The surface that the binder covers is largely helical, with greasy spots set among many acidic side chains and a few basic ones. It belongs to the target, a bacterial Gfo/Idh/MocA-like oxidoreductase N-terminal domain-containing protein. The binder is a nanobody, a single antibody domain that meets its target mainly through three loops, CDR1, CDR2 and CDR3. The structures and the verdicts on binding given here are computed predictions; nobody has measured them.

Target sequence: MKVGLIGAGLQARRRARTLNGAELAMIAAANWDEAKLLADEVGCEATANWEEVVERADVEVVIVCTPPHLHAPISIAAMRAGKHVLCEKPLARVPEEAEEIVDVARETKMKLKCGFNLRHHRAIRQAREWLEQGAIGDLGFIR

Starting nanobody: QVQLQESGGGLVQAGGSLRLSCAASGNSFDLYFVGWYRQAPGKEREFVAAILKSGLAFYADSVKGRFTISRDNAKNTVYLQMNSLKPEDTAVYYCASRGRRYWGQGTQVTVSS

Predicted complex (target, then binder):
Amino acid sequence: MKVGLIGAGLQARRRARTLNGAELAMIAAANWDEAKLLADEVGCEATANWEEVVERADVEVVIVCTPPHLHAPISIAAMRAGKHVLCEKPLARVPEEAEEIVDVARETKMKLKCGFNLRHHRAIRQAREWLEQGAIGDLGFIR
Amino acid sequence: QVQLQESGGGLVQAGGSLRLSCAASGNSFDLYFVGWYRQAPGKEREFVAAILKSGLAFYADSVKGRFTISRDNAKNTVYLQMNSLKPEDTAVYYCASRGRRYWGQGTQVTVSS
Repeated sequence: MKVGLIGAGLQARRRARTLNGAELAMIAAANWDEAKLLADEVGCEATANWEEVVERADVEVVIVCTPPHLHAPISIAAMRAGKHVLCEKPLARVPEEAEEIVDVARETKMKLKCGFNLRHHRAIRQAREWLEQGAIGDLGFIR
Repeated sequence: QVQLQESGGGLVQAGGSLRLSCAASGNSFDLYFVGWYRQAPGKEREFVAAILKSGLAFYADSVKGRFTISRDNAKNTVYLQMNSLKPEDTAVYYCASRGRRYWGQGTQVTVSS
């Protein structure tokens, strides 16, 4: 059971290196070269299309490190595909989008966490705990 | 700014079929994720199906295997093909875009037993 990482900025690079490829199935970023470089470094697959991460049956947790305007579409698609979501702050760019993300998490019973200044290893540990538990948990926000 | 207009609702006997259409206008980002919700009398709105611009589709468990969502990106139109209709599918069906930020006015679907 594996993690998908969507985004290739500084926070995505830090998270990918902490996983060391062992649990990371795929890295997505709009810039193919950035996705490929990071994926090669950590030993996983790359894609320019984040929907491929959401479609993978072996991915159970998605980490969203994109610009905020993409948080809602990616998080909602991931949760409707049966994935738990760890999303970088802010959860959304407007309150209406944040409300839908939360409503979808409740509807699908997927775990949703929104990170505020998380230390890199704490976020990865949370994803590992969700994978090891294999259970539907309470909806939560970090901070 | 997004505008959504549903059509194709009506009265149909159980076991029958209907095809709903949602004509949409707006920028491509606001229409990236379009879906259908429904609301029966006295109940809250519930998710039915959604589709991304790529064609990736999602369904509520209650409609899987009976309903098919599709889209024509050139026409900015999203369709819901509803087969094997049941009386419990009776509701006003709403088209919604981009995380339920934009809604159509709804189209009535009535399934008689």

Residues are numbered sequentially along each chain as shown. In the starting model, CDR1 and CDR2 of the binder cover target residues from Trp50 to Ala81, and CDR3 lies over the acidic stretch around Glu97, Glu100 and Asp103. Each variant below is compared with the incumbent, the best design so far.

### Arg100 to glycine

Is the R100G variant predicted to be worse at binding than the incumbent, the starting design? Yes, worse, so the starting design stays. Arg100 of the binder sits in CDR3, where it lies against target Asp103 and forms a salt bridge with it. Glycine has no side chain to do either job. The model of the variant is too uncertain to show new contacts, but the loss of a positive charge facing an acidic residue probably contributes.

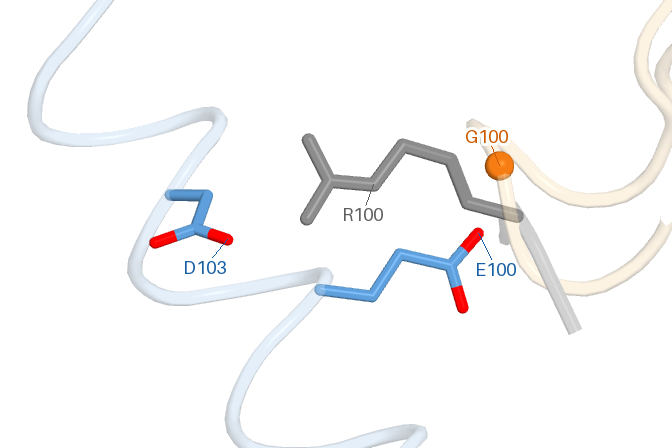
Close-up of R100G with target residues Glu100 and Asp103; the old side chain is gray, the new one orange and the target's residues blue. Here and below, any dashes link polar atoms that lie close in one sampled model; a bond that most other predictions lack is treated as absent in the text.

### Leu52 to serine

Could you be kind and say whether, after L52S, the binder is predicted to attach to the target better than before? No, it attaches less well, and the incumbent is unchanged. Leu52, in CDR2, rests against target Trp50 and Glu51. Serine is smaller and polar, so it likely offers the broad, nonpolar face of Trp50 much less to hold. Where the serine ends up is not reliably predicted.

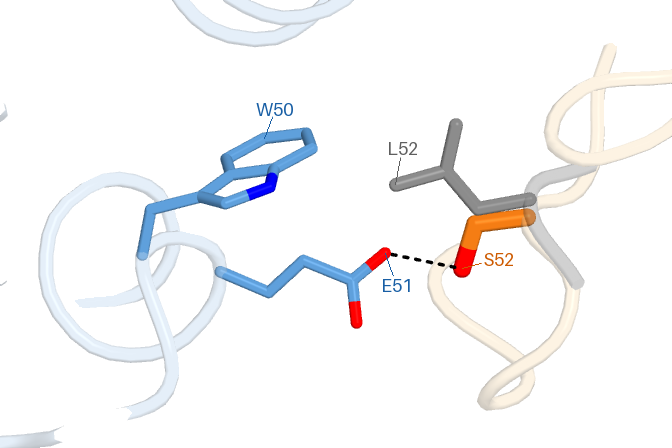
Close-up of L52S with target residues Trp50 and Glu51.

### Asp30 to tyrosine

I'm sorry to bother you, but could you say whether D30Y is predicted to be a favourable change for binding the target? No, unfavourable, and the replacement is not kept. Asp30 belongs to CDR1 and has no steady contact with the target in the incumbent, so there is no obvious interaction to lose. The variant has no dependable model either. The contacts therefore do not explain this result.

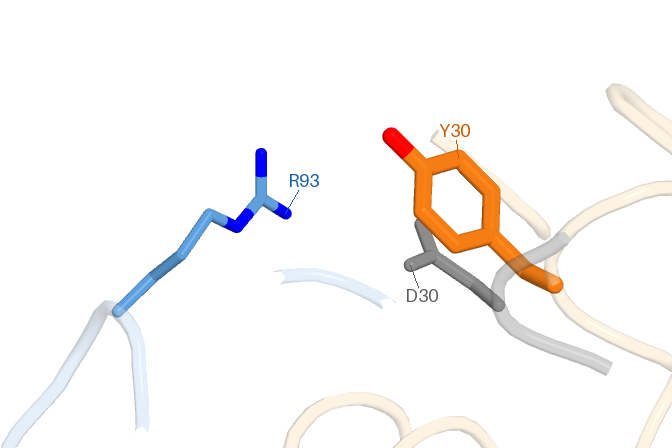
Close-up of D30Y with target residue Arg93.

### Arg98 to lysine

Is the R98K variant worse at binding than the incumbent, as far as the prediction goes? Yes, worse; the starting design still leads. Arg98, in CDR3, lies along target Glu97 and forms a salt bridge with it. Lysine carries the same positive charge, so charge alone does not seem to be enough. Arginine's larger, flatter charged group may suit this spot better, though the variant's own contacts cannot be read with confidence.

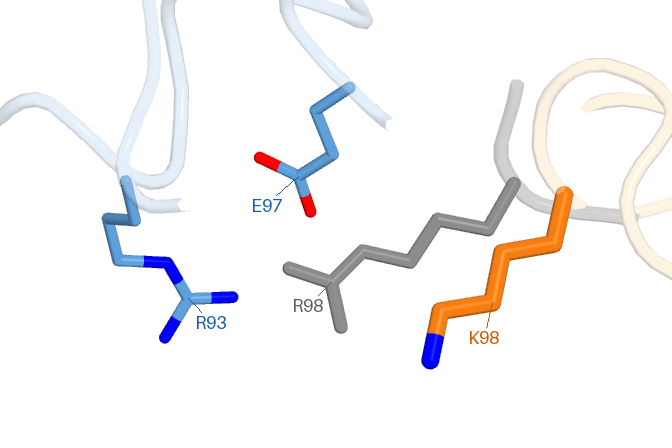
Close-up of R98K with target residues Arg93 and Glu97.

### Leu56 to asparagine

Would you kindly say whether the binder is predicted to attach better after L56N? No, it attaches less well, and leucine remains. Leu56 is a CDR2 residue resting against target Glu55. Asparagine is similar in size but polar, so the likely cost is the nonpolar contact that leucine makes with the carbon part of the glutamate side chain. No new contact can be assigned, because the predicted placement is unsure.

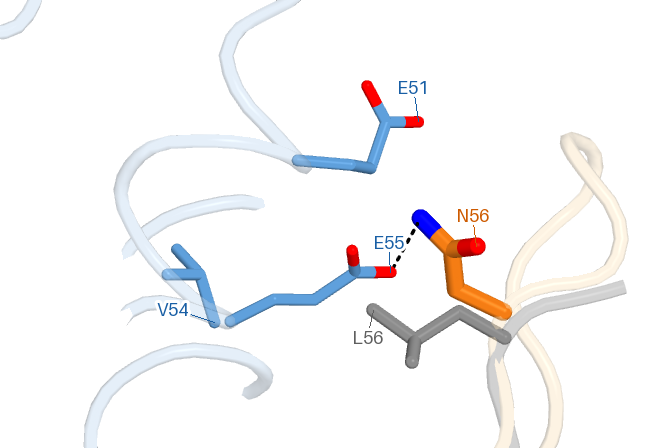
Close-up of L56N with target residues Glu51, Val54 and Glu55.

### Leu56 to phenylalanine

Sorry to trouble you again, but is L56F predicted to be a favourable change for binding? No, unfavourable, so the incumbent keeps Leu56 and its contact with target Glu55. Phenylalanine is as nonpolar as leucine, so lost greasiness cannot be the reason here. Its bulkier ring may simply fit less well, but the variant's pose is too doubtful to confirm that.

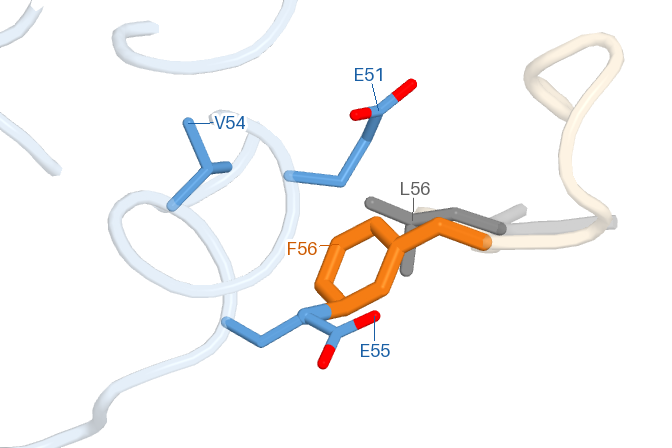
Close-up of L56F with target residues Glu51, Val54 and Glu55.

### Leu52 to phenylalanine

Is the L52F variant predicted to bind worse than the incumbent? Yes, worse, and Leu52 stays. This is the CDR2 residue that rests on target Trp50 and Glu51. Phenylalanine could in principle stack on a tryptophan, yet the prediction gives no trustworthy sign that it does. Since the smaller, polar serine also loses here, the site seems to want a nonpolar side chain of about leucine's size.

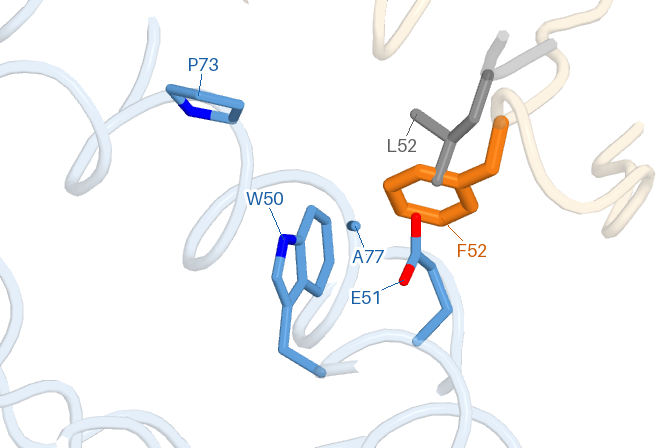
Close-up of L52F with target residues Trp50, Glu51, Pro73 and Ala77.

### Phe29 to serine

Could you say, please, whether F29S is predicted to make the binder attach better than before? No, it attaches less well, and the starting design stands. Phe29, in CDR1, lies against target His69, one ring beside another. Serine is small and has no ring, so this contact is probably lost. The modelled position of the variant is not firm enough to show what replaces it.

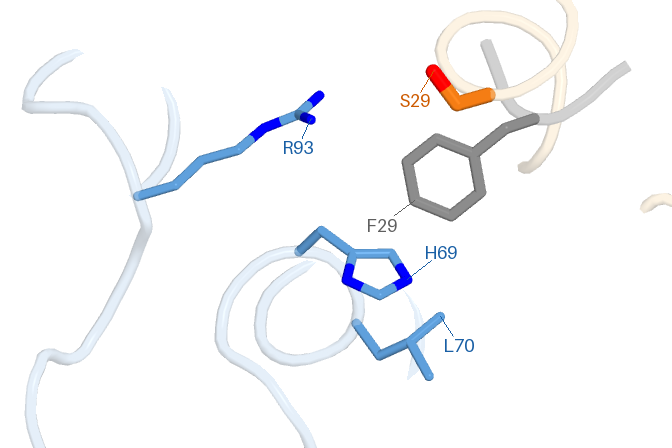
Close-up of F29S with target residues His69, Leu70 and Arg93.

### Gly99 to asparagine

Forgive the interruption, but is G99N predicted to be a favourable change for binding the target? Yes, and by a large margin, so it becomes the new incumbent. Gly99, in CDR3, bonds to target Glu100 through its backbone. Asn99 instead lies against target Ile76. Around it, the binder's Phe29 moves from target His69 to Arg93, and its Arg100 leaves Asp103. The added side chain probably helps by filling space that glycine leaves empty.

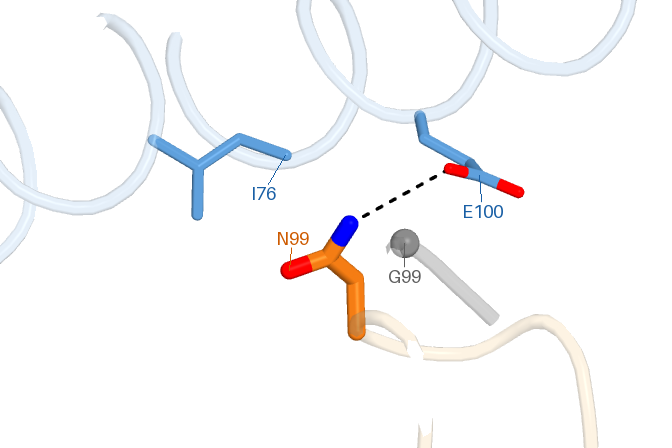
Close-up of G99N with target residues Ile76 and Glu100.

### Arg100 to glycine, with Asn99 in place

Is the R100G variant, now built on the G99N design, predicted to be worse at binding than the incumbent? No, it's better, and it takes over as the incumbent. Arg100 now forms a salt bridge with target Glu107, and Gly100 makes no steady contact. Elsewhere, the binder's Arg98 gains contact with Glu100 and Asn99 with Val104, while Tyr32 gives up Trp50 and its hydrogen bond to Glu51. The same replacement loses when residue 99 is glycine, so its value appears to depend on its surroundings; perhaps the small glycine lets its neighbours settle closer.

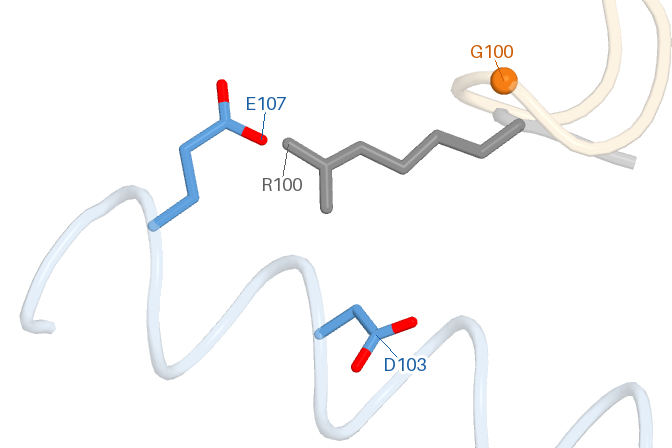
Close-up of R100G, made on the G99N design, with target residues Asp103 and Glu107.

### Phe58 to serine

May I ask whether, after F58S, the binder is predicted to attach to the target better than before? No, it attaches far less well, and the incumbent holds. Phe58, in CDR2, covers target Val54, Ala77, Arg80 and Ala81. Serine is too small and too polar to cover that mostly nonpolar patch, which likely explains much of the drop. The variant itself has no reliable pose.

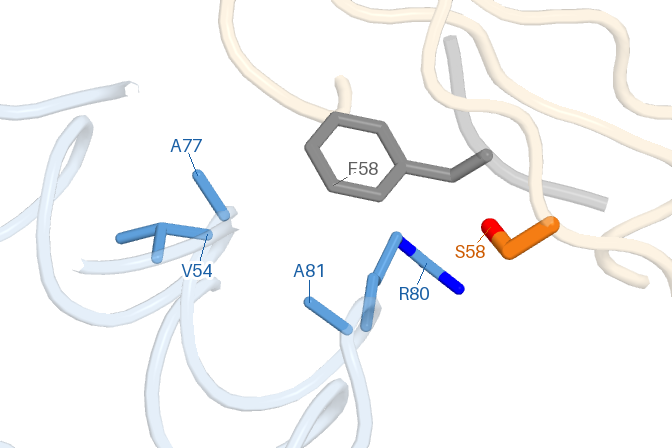
Close-up of F58S with target residues Val54, Ala77, Arg80 and Ala81.

### Tyr32 to arginine

I hate to be a bother, but is Y32R predicted to be a favourable change? No, it is strongly unfavourable, and Tyr32 stays. This CDR1 residue rests its ring on target Pro73 in the incumbent. Arginine is charged and has no aromatic ring, so it is probably a poor partner for a nonpolar proline. Its predicted position is too vague to show any contact that might make up for this.

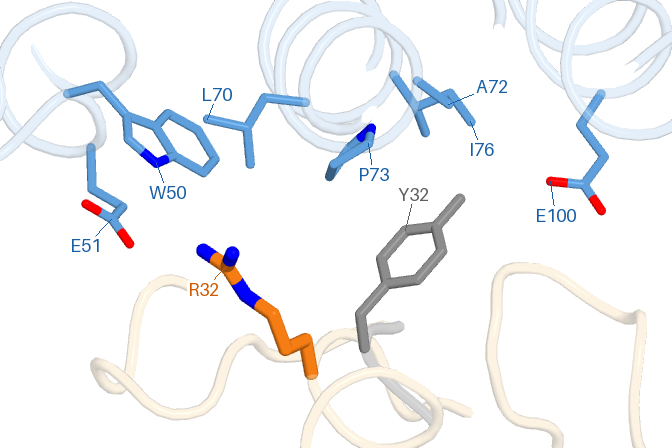
Close-up of Y32R with target residues Trp50, Glu51, Leu70, Ala72, Pro73, Ile76 and Glu100.

### Phe33 to methionine

Is the F33M variant predicted to be worse at binding than the incumbent? No, it's far better, and it becomes the new incumbent. Residue 33, in CDR1, touches target Ile76 and Ala77 both before and after. The one listed gain is at the binder's Asn99, which again lies against Ile76. Methionine is nonpolar like phenylalanine but slimmer and more flexible, which may ease the fit. Even so, the contacts change too little to account for such a large gain.

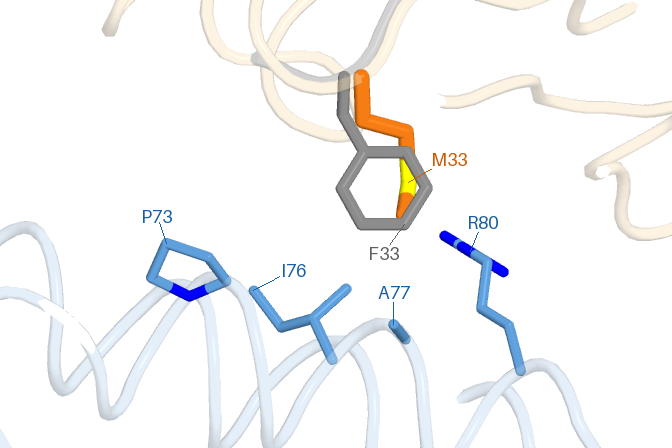
Close-up of F33M with target residues Pro73, Ile76, Ala77 and Arg80.

### Arg101 to glutamate

Would you be so good as to say whether R101E is predicted to help the binder attach? No, it attaches far less well, and the incumbent remains. Arg101, in CDR3, lies against target Glu96 and Glu100 and forms a salt bridge with Glu100. Glutamate reverses the charge, so attraction probably turns into repulsion between acidic groups. No confident placement of the variant emerges.

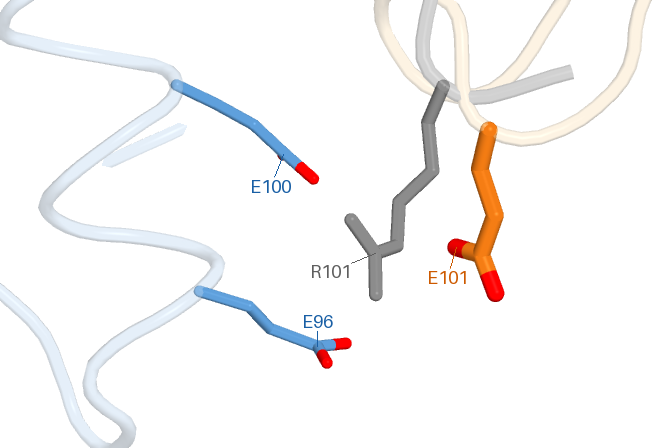
Close-up of R101E, the variant laid onto the earlier design's pose, with target residues Glu96 and Glu100.

### Ser54 to tryptophan

Pardon the question, but is S54W predicted to be a favourable change for binding the target? No, unfavourable, and Ser54 is retained. In the incumbent this CDR2 serine forms a hydrogen bond with target Glu51. Trp54 lies against Trp50 and Glu51 instead, and the binder's Leu56 gains contact with Val54 and a backbone hydrogen bond to Glu51. However, the serine's hydrogen bond goes, as does Met33's contact with Ala77. Those losses may outweigh the gains, but the contact list alone does not settle it.

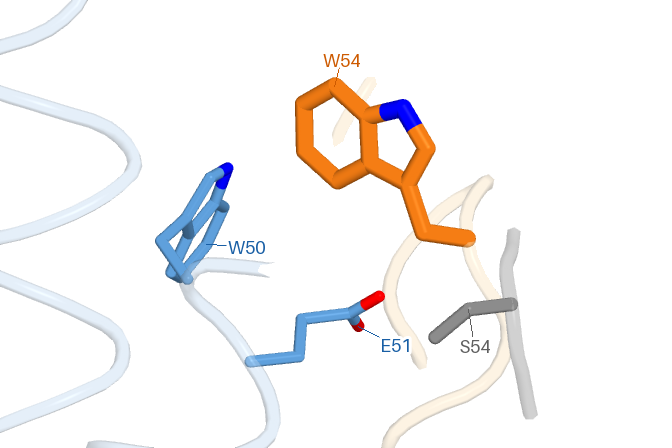
Close-up of S54W with target residues Trp50 and Glu51.

### Met33 to tyrosine

Is the M33Y variant predicted to be worse at binding than the incumbent? Yes, far worse, so Met33 stays. Tyr33 keeps its contact with target Ile76 and adds a hydrogen bond to Arg80, but loses Ala77. The new bond evidently does not compensate in the prediction. A bulky, partly polar ring is probably less at home against these nonpolar residues than methionine is.

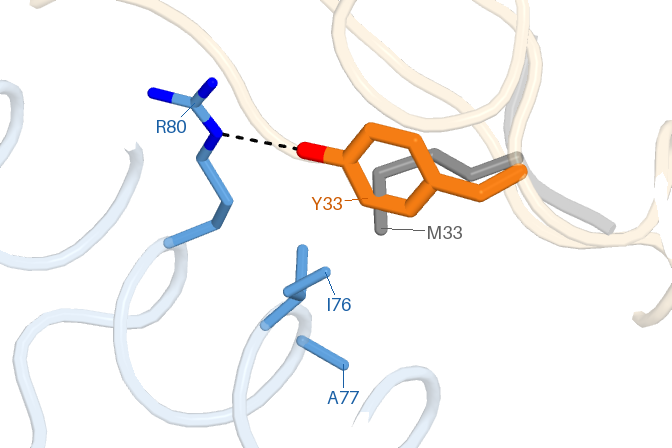
Close-up of M33Y with target residues Ile76, Ala77 and Arg80.

### Where does this leave the design?

The overall best carries G99N + R100G + F33M and is predicted to bind far better than the starting nanobody. Its modelled interface is confident, though whether it really binds is unknown.

Best design: QVQLQESGGGLVQAGGSLRLSCAASGNSFDLYMVGWYRQAPGKEREFVAAILKSGLAFYADSVKGRFTISRDNAKNTVYLQMNSLKPEDTAVYYCASRNGRYWGQGTQVTVSS

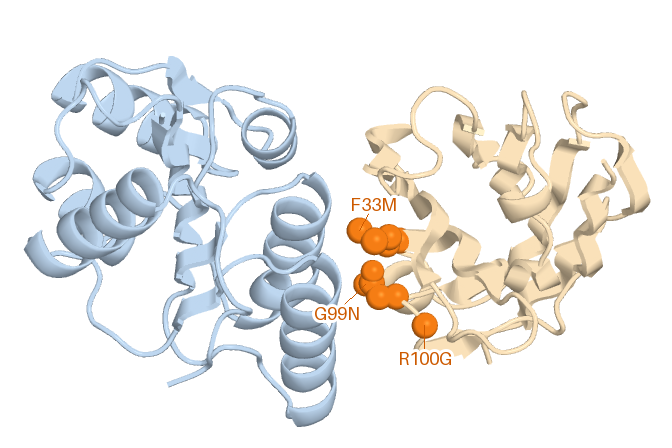
The whole final complex, with the target in pale blue, the binder in pale orange, and the side chains that differ from the start as orange spheres.

### What does this target want from a binder?

The predictions favor a nonpolar centre with positive charge at one side. At the centre, binder Phe58 covers target Ala77, Arg80 and Ala81, and serine is a poor substitute. Position 33 faces Ile76 and Ala77, where methionine is preferred to either phenylalanine or tyrosine. Leucine is favored at 52 and 56, against Glu51 and Glu55; both a smaller or polar side chain and a larger aromatic one lose there. In CDR1, aromatic residues suit 29 and 32, which lie near Pro73.

CDR3 faces acidic residues. Arginine is favored at 98 and 101, near Glu96 and Glu100; lysine falls short at 98, and a negative charge at 101 is to be avoided. Asparagine at 99 reaches Ile76, Val104 and Arg80. Glycine at 100 is favored only alongside that asparagine, so the pair is best treated together.

Serine at 54, bonded to Glu51, is preferred to tryptophan, even though tryptophan touches more of the target. Aspartate at 30 is also best kept, for reasons the contacts do not reveal.